# Working through a nanobody interface with AcpP

The starting design was a 123-residue nanobody (VHH) that could not be placed with any confidence on its target, the putative acyl carrier protein AcpP from Magnetospira sp. Every structure and binding outcome here was predicted by computation, and none was measured.

Target sequence: MSQETMETEVRHLLAAIIDTDAAALTPEAAINSFPGWDSFAHMNIMMMLNETFQVPIDETTIIRCTSLSGILEMLKT

Starting nanobody: QVQLQESGGGLVQPGGSLRLSCAASGDFSSSDIVGWYRQAPGHQRELVAVKLSLGGTKYTESVKGRFTISRDNARKMVYLQMNSLKPEDTAVYYCNARRLIVGRRMFGSYDYWGQGTQVTVSS

Predicted structure:
């Protein structure tokens, strides 16, 4: 239950930051390939992950959080 | 705009339980993210649990399976049920409400904090 709810909330937050429809964000949606998910949007996504979920901002997390599926896997831990 | 007041802390033996409460007043919204943080002497404040507006939750690894965050939007209350307490859980626990400001290609937030309540786990 909480994982499905978490995915829904994360998808909506990403959609708002990227300025897109949450339904368009598939697990494969990723930086520099999904429309609007450029470096600037990604910086805001990392800030959101840090402030909301205490994901540290470092070399590992920046690489792991470059797609919706990567973000969701990071939040499972 | 939002005031948070914690209660329920205290001294408890290892293995015991406590229930922390946080009363919100003012402009508190059901869409605000709620959380509990803790700070032990000599350490930075760390996330314990967060609950998003649709019910998604995340816990720090050391408390998973032992702690449960919940909220009652009608009463403007946030709770932390703490079971199987350990000496390493000793800390000041803070209630947090976070208001997100999210728009086209921007992200910001405002935090509201309670005063903190001491939890001490000692034999």
């Amino acid at each position: 239950m909480s994982q499905e709810t978490m995915e829904t909330e994360v998808r909506h937050l990403l959609a708002a930051i990227i300025d897109t429809d949450a339904a368009a964000l598939t697990p494969e949606a990723a930086i520099n390939s999904f429309p609007g998910w450029d470096s600037f949007a990604h910086m805001n996504i990392m800030m959101m992950l840090n402030e909301t979920f205490q994901v540290p901002i470092d070399e590992t997390t920046i690489i792991r959080c470059t797609s919706l599926s990567g973000i969701l896997e990071m939040l499972k831990t | 705009q939002v005031q948070l007041q914690e209660s329920g802390g205290g001294l408890v033996q290892p293995g015991g339980s406590l229930r922390l409460s946080c009363a919100a007043s003012g402009d508190f919204s059901s869409s605000d993210i709620v959380g509990w943080y803790r700070q032990a002497p000599g350490h930075q404040r760390e996330l314990v649990a967060v609950k998003l507006s649709l019910g998604g939750t995340k816990y720090t690894e050391s408390v998973k399976g032992r702690f449960t965050i919940s909220r009652d939007n009608a009463r403007k209350m946030v709770y932390l049920q703490m079971n199987s307490l350990k000496p390493e859980d000793t800390a000041v626990y803070y209630c947090n409400a976070r208001r997100l400001i999210v728009g086209r290609r921007m992200f910001g937030s405002y935090d509201y904090w309670g005063q903190g309540t001491q939890v001490t786990v000692s034999s």

Residues are numbered sequentially along each chain, not by an antibody scheme. Each round changed the best nanobody so far, called the parent sequence.

## Round 1: p.Val102Ile

Adding a methyl group at this CDR3 position was predicted to be harmless, with no real gain. Neither version had a reliable placement on AcpP, so there were no contacts to compare. The parent sequence kept Val102.

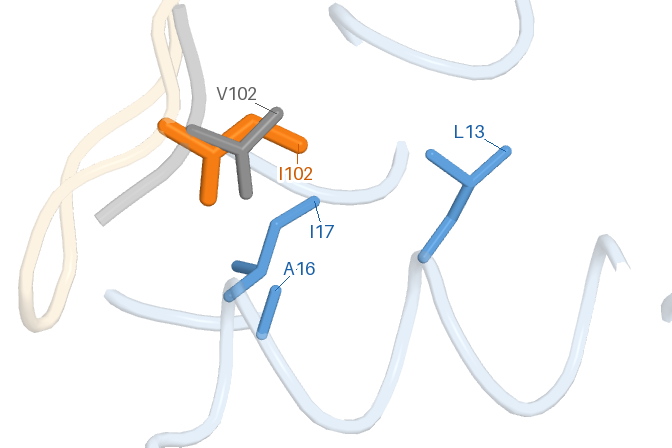
The p.Val102Ile change, with the old side chain in gray, the new one in orange, and target Leu13, Ala16 and Ile17 in blue. The close-ups each come from a single predicted structure, whose polar contacts are dashed; the text goes by what most predictions agree on, which may be fewer bonds.

## Round 2: p.Arg98Lys

This CDR3 change was predicted to boost binding greatly. The nanobody now took up a definite position, with Lys98 lying against target Glu51. Arginine and lysine are both positive, so charge alone could not explain the gain; the slimmer lysine may have fitted better beside the glutamate. Lys98 was carried forward.

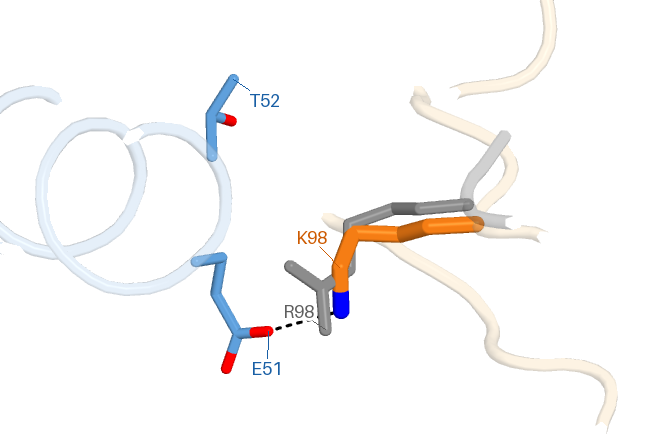
The p.Arg98Lys change with target Glu51 and Thr52.

## Round 3: p.Val102Gly

With this CDR3 side chain removed, predicted binding was much weaker. Val102 had rested on Ala16 in a target helix, whereas the glycine variant had no dependable binding position. Losing a hydrophobic contact, loosening the loop, or both could have been responsible. Valine stayed.

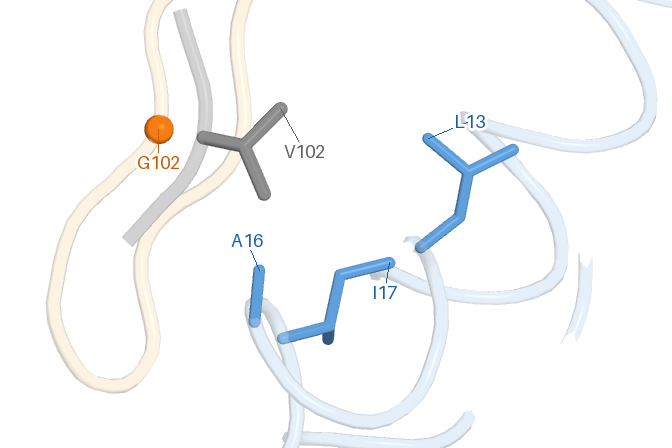
The p.Val102Gly change with target Leu13, Ala16 and Ile17.

## Round 4: p.Leu54Lys

Lysine at this CDR2 site was computed to be strongly unfavorable. Leu54 had lain against target Glu9 and hydrogen-bonded to it through the backbone, but the variant could no longer be placed reliably. Despite the nearby acid, the site seemed to prefer a nonpolar side chain to a positive one. The change was dropped.

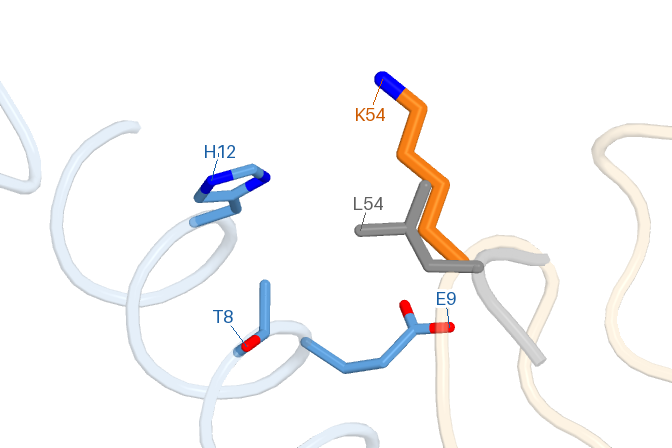
The p.Leu54Lys variant laid onto the earlier design's pose, with target Thr8, Glu9 and His12.

## Round 5: p.Gly56Ala

Alanine at this CDR2 position was predicted to be helpful. Gly56 had only grazed target Met1, Thr5, Met6 and Glu9. Ala56 settled against the last three and made a backbone hydrogen bond to Glu9, although binder Leu52 lost its contact with target Met6. The methyl group probably filled a small gap and may have steadied the loop. It joined the parent sequence.

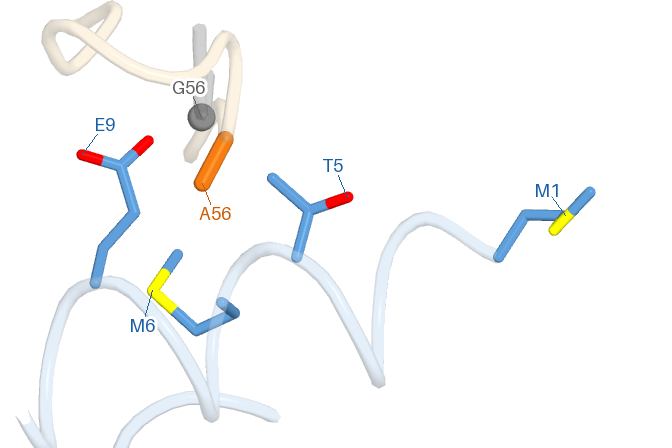
The p.Gly56Ala change with target Met1, Thr5, Met6 and Glu9.

## Round 6: p.Ile33Phe/p.Leu52Gly/p.Ser53Pro

One change in CDR1 and two in CDR2 together gave stronger predicted binding. Ile33 had just brushed target Thr52, while Phe33 reached across target Glu9, Leu13, Thr52 and Phe53. Binder Leu52 had covered three of those residues, and its glycine replacement only skimmed Glu9, so the ring plausibly took over vacated space. Binder Pro53 leaned on target Glu9, where serine had made a backbone hydrogen bond.

Elsewhere, binder Leu54, Ala56 and Leu100 gained contacts with target His12, Phe53 and Thr52, respectively, while binder Lys98 and Arg105 lost hydrogen bonds to the target backbone. All three changes were kept, though none could be credited alone.

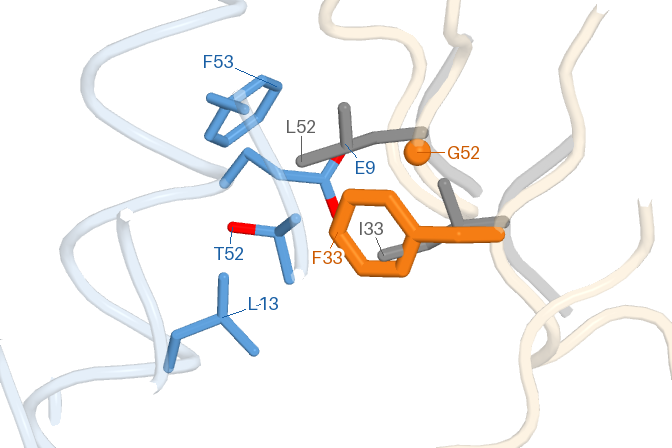
The p.Ile33Phe/p.Leu52Gly changes with target Glu9, Leu13, Thr52 and Phe53.

## Round 7: p.Leu54Ile

Swapping leucine for its isomer left predicted binding about the same. Ile54 preserved the packing against target Thr8, Glu9 and His12 and the backbone hydrogen bond to Glu9, suggesting that either aliphatic shape suited this helix face. Binder Arg104 lost its salt bridge with target Asp19 at no apparent cost. The parent sequence retained leucine.

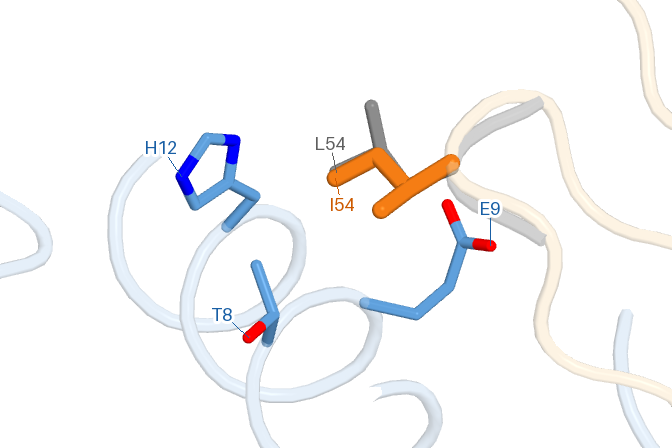
The p.Leu54Ile change with target Thr8, Glu9 and His12.

## Round 8: p.Val50Gln

This CDR2 change was predicted to be very harmful. Val50 had sat against the ring of target Phe53, and with glutamine the complex had no trustworthy arrangement. A longer, polar side chain was probably a poor partner for that nonpolar surface, and it was not kept.

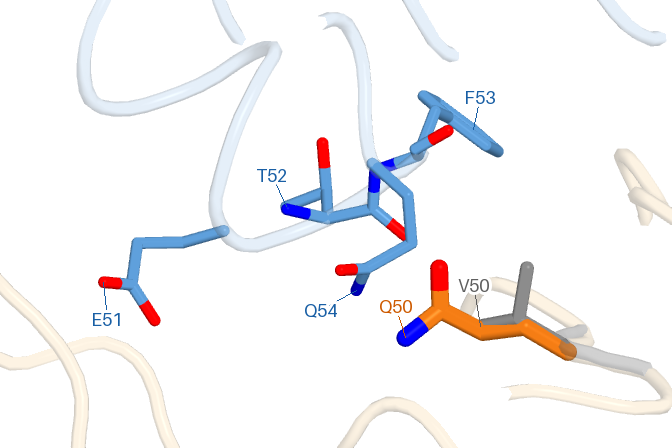
The p.Val50Gln variant laid onto the earlier design's pose, with target Glu51, Thr52, Phe53 and Gln54.

## Round 9: p.Phe33Ile/p.Lys58Arg/p.Arg105Tyr/p.Met106Tyr

These changes across all three CDRs were predicted to diminish binding. Of the phenylalanine's partners, Ile33 held only target Thr52. Arg105 had formed a salt bridge with target Asp38, packed against Phe40 and used its backbone to hydrogen-bond to Ile17 and Asn44; neutral Tyr105 merely grazed Phe40 and Asn44. Binder position 106 remained marginal.

Arg58 added hydrogen bonds to the target backbone at Phe53, Leu75 and Thr77. The losses at binder positions 33 and 105 may have outweighed that gain, but the effects were not separated. The set was discarded.

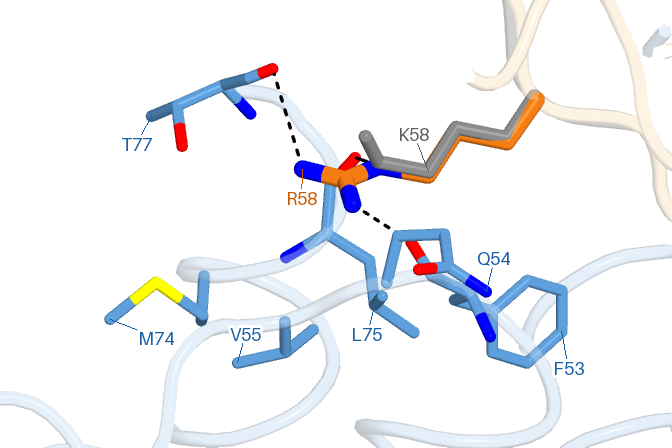
The p.Lys58Arg change with target residues including Phe53, Leu75 and Thr77.

## Round 10: p.Val102Ile/p.Arg104Lys/p.Met106Tyr/p.Gly108Arg

This group of CDR3 changes was computed to be favorable. Ile102 covered target Ala16 and Ile17 as valine had. Lys104 gave up the arginine's salt bridge with target Asp19, Tyr106 hardly reached target Asn44, and Arg108, like glycine, had no consistent partner.

Binder Ser109 gained packing against target Glu51, while binder Arg105 lost its backbone hydrogen bonds. These contacts did not readily explain the improvement. All four changes entered the parent sequence.

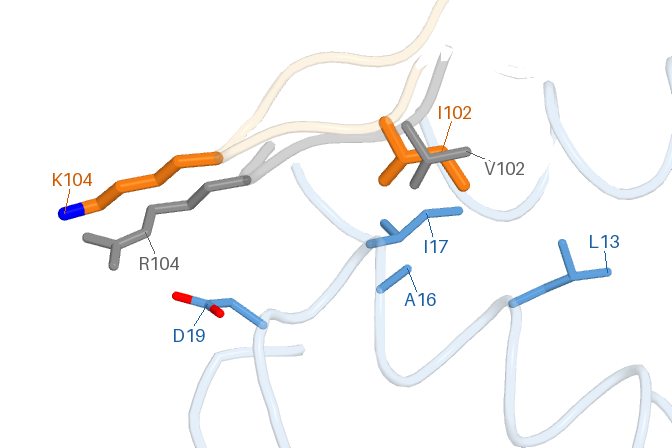
The p.Val102Ile/p.Arg104Lys changes with target Leu13, Ala16, Ile17 and Asp19.

## Round 11: p.Phe33Asn/p.Leu54Lys/p.Ala56Lys/p.Asp111His

Predicted binding was far weaker with this combination, and the nanobody shifted on the target. Asn33 made no lasting contact, Lys54 only brushed target Glu9, and Lys56 lay against target Met1 and Met6. The backbone hydrogen bonds from binder positions 54 to 56 to target Glu9 disappeared.

In CDR3, His111 hydrogen-bonded to target Glu51 in place of a like-charge pairing. Replacing three nonpolar interface residues with polar ones probably overwhelmed any benefit from that. Nothing was carried forward.

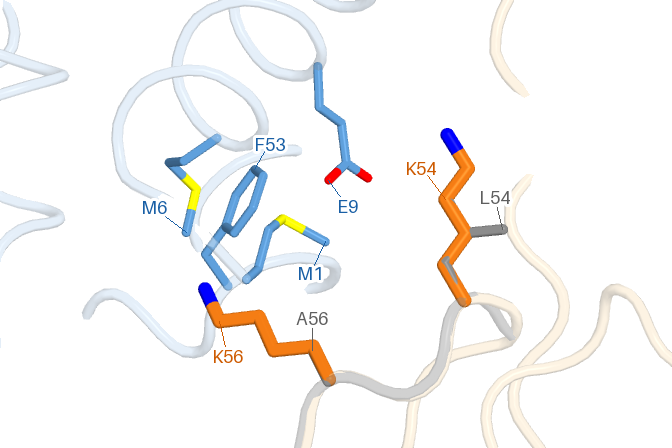
The p.Ala56Lys/p.Leu54Lys changes, with the old binder laid onto the new pose, and target Met1, Met6, Glu9 and Phe53.

## Round 12: p.Phe33Pro

Proline at this CDR1 site was predicted to diminish binding sharply. It kept none of the ring's contacts with target Glu9, Leu13, Thr52 and Phe53, and binder Leu100 also came off target Thr52. This single change supported an anchoring role for Phe33, although proline might also have distorted the backbone. Phenylalanine remained.

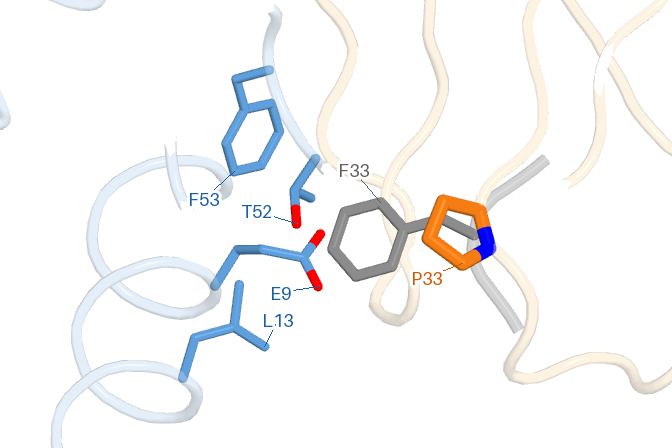
The p.Phe33Pro change with target Glu9, Leu13, Thr52 and Phe53.

## Round 13: p.Asp111Tyr

This CDR3 change was computed to be highly unfavorable. Locally it looked attractive: Asp111 had been close to the likewise negative target Glu51, whereas Tyr111 hydrogen-bonded to that residue and packed against it. However, binder Lys98 lost its salt bridge to the same glutamate, and binder Ser109 lost its packing there. The aspartate may have helped position Lys98, or the ring may have crowded its neighbors. Asp111 was retained.

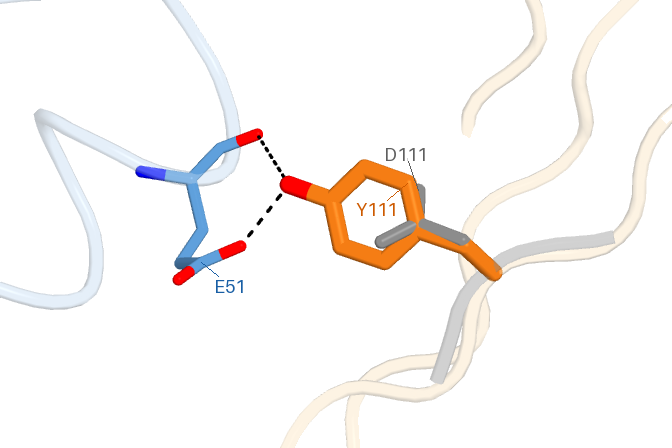
The p.Asp111Tyr change with target Glu51.

## Round 14: p.Pro53Arg/p.Thr57Phe/p.Leu100Ser

Two CDR2 changes and one in CDR3 were together predicted to be very harmful. Arg53 traded the proline's packing on target Glu9 for a backbone hydrogen bond. Phe57 rested on target Met1, which threonine had only skimmed, and Ser100 lost the leucine's contact with target Thr52.

Binder Tyr37, Leu54 and Ala56 also lost interactions with target Gln54, Thr8 and Phe53, respectively. A contact at the target's probably mobile N terminus seemed poor compensation, though no single change could be blamed. The parent sequence stood.

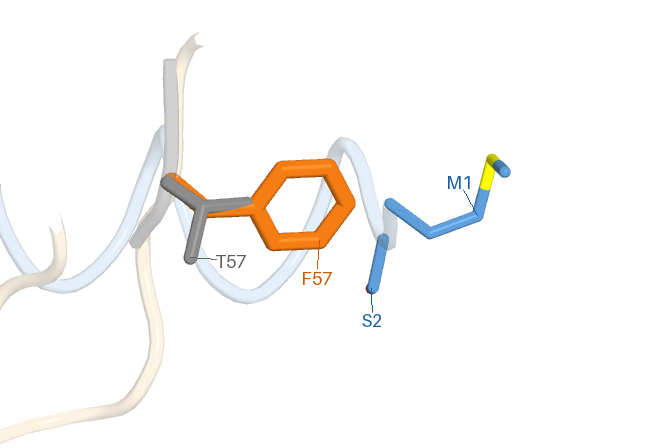
The p.Thr57Phe change with target Met1 and Ser2.

## Round 15: p.Ala56Phe

An aromatic ring at this CDR2 site made predicted binding much weaker. Phe56 touched the same target residues as alanine (Met6, Glu9 and Phe53) and kept the backbone hydrogen bond. But binder Phe33 and Lys58 both lost target Phe53, and binder Tyr37 lost its hydrogen bond to target Gln54. Despite some new CDR3 contacts, the extra bulk appeared to wedge this side of the interface apart. Alanine stayed.

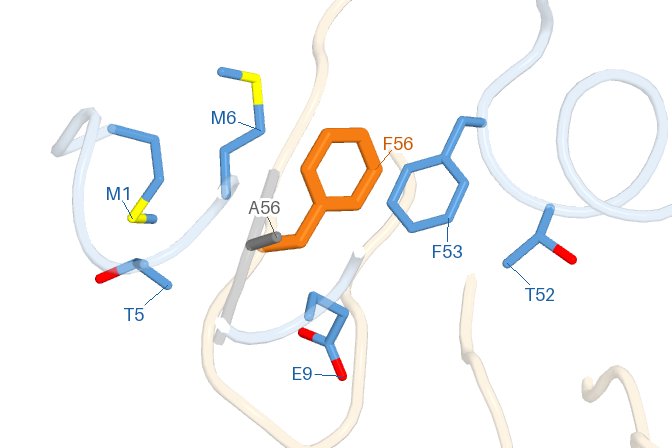
The p.Ala56Phe change with target residues including Met6, Glu9 and Phe53.

## Round 16: p.Val50Ser

Serine in this part of CDR2 was computed to be unfavorable. It lost the valine's packing against target Phe53 and only grazed target Thr52 and Gln54. Binder Ala56 also left that ring, and the bond from binder Tyr37 to target Gln54 broke. With both a small and a larger polar residue faring poorly, the site seemed to need hydrophobic character. Val50 was kept.

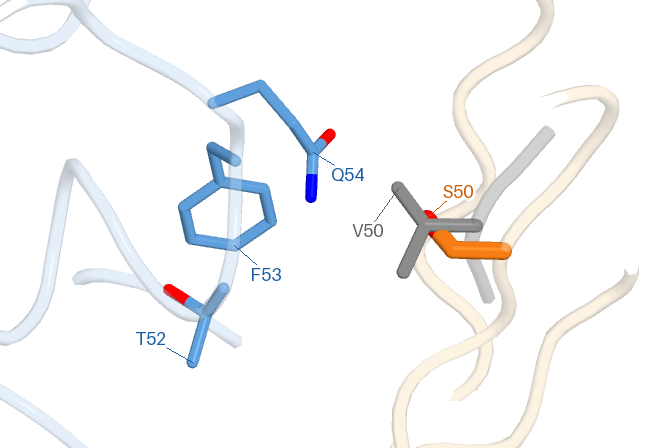
The p.Val50Ser change with target Thr52, Phe53 and Gln54.

## Round 17: p.Leu54Tyr/p.Leu100Ile/p.Tyr106Ile

These CDR2 and CDR3 changes were predicted to be harmful. Tyr54 maintained the leucine's contacts with target Thr8, Glu9 and His12, and Ile100 still met target Thr52. Ile106 lost a faint contact with target Asn44, and neighboring binder Phe107 stopped packing there too. Such modest differences left the cause unclear, and the changes were not adopted.

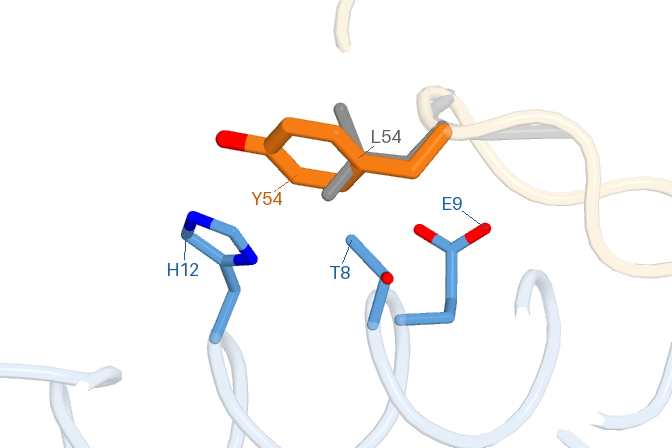
The p.Leu54Tyr change with target Thr8, Glu9 and His12.

## The resulting design and what AcpP favored

The best design came from round 10, with a confident modelled interface and far stronger predicted binding than the start. It carried p.Ile33Phe/p.Leu52Gly/p.Ser53Pro/p.Gly56Ala/p.Arg98Lys/p.Val102Ile/p.Arg104Lys/p.Met106Tyr/p.Gly108Arg.

Final nanobody: QVQLQESGGGLVQPGGSLRLSCAASGDFSSSDFVGWYRQAPGHQRELVAVKGPLGATKYTESVKGRFTISRDNARKMVYLQMNSLKPEDTAVYYCNAKRLIIGKRYFRSYDYWGQGTQVTVSS

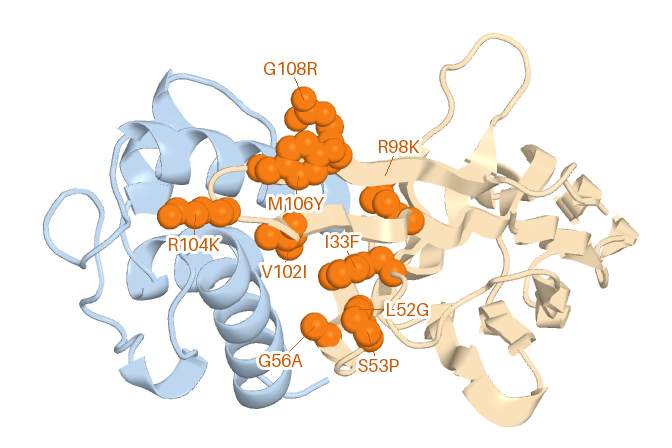
The whole final complex, with the target in pale blue, the binder in pale orange, and side chains that differ from the start as orange spheres.

The predictions favored a closely fitted nonpolar cluster around target Thr52 and Phe53. The binder supplied an aromatic ring at 33, valine at 50, leucine at 100 and a small alanine at 56. Beside that cluster, binder leucine or isoleucine at 54 lay along the helix while the CDR2 backbone hydrogen-bonded to target Glu9. Framework Tyr37 and Leu47 met target Gln54.

In CDR3, the predictions favored lysine at 98, paired with target Glu51, with binder Asp111 left in place. Valine or isoleucine at 102 suited target Ala16 and Ile17. Binder Arg105 paired with target Asp38, and binder Phe107 covered target Asn44, Met47, Met48 and Glu51, although neither was tested alone.

They disfavored polar residues at binder position 50, lysine at 54, bulk at 56, proline at 33, glycine at 102 and tyrosine at 111. A new contact was usually a poor predicted bargain when neighboring residues lost theirs.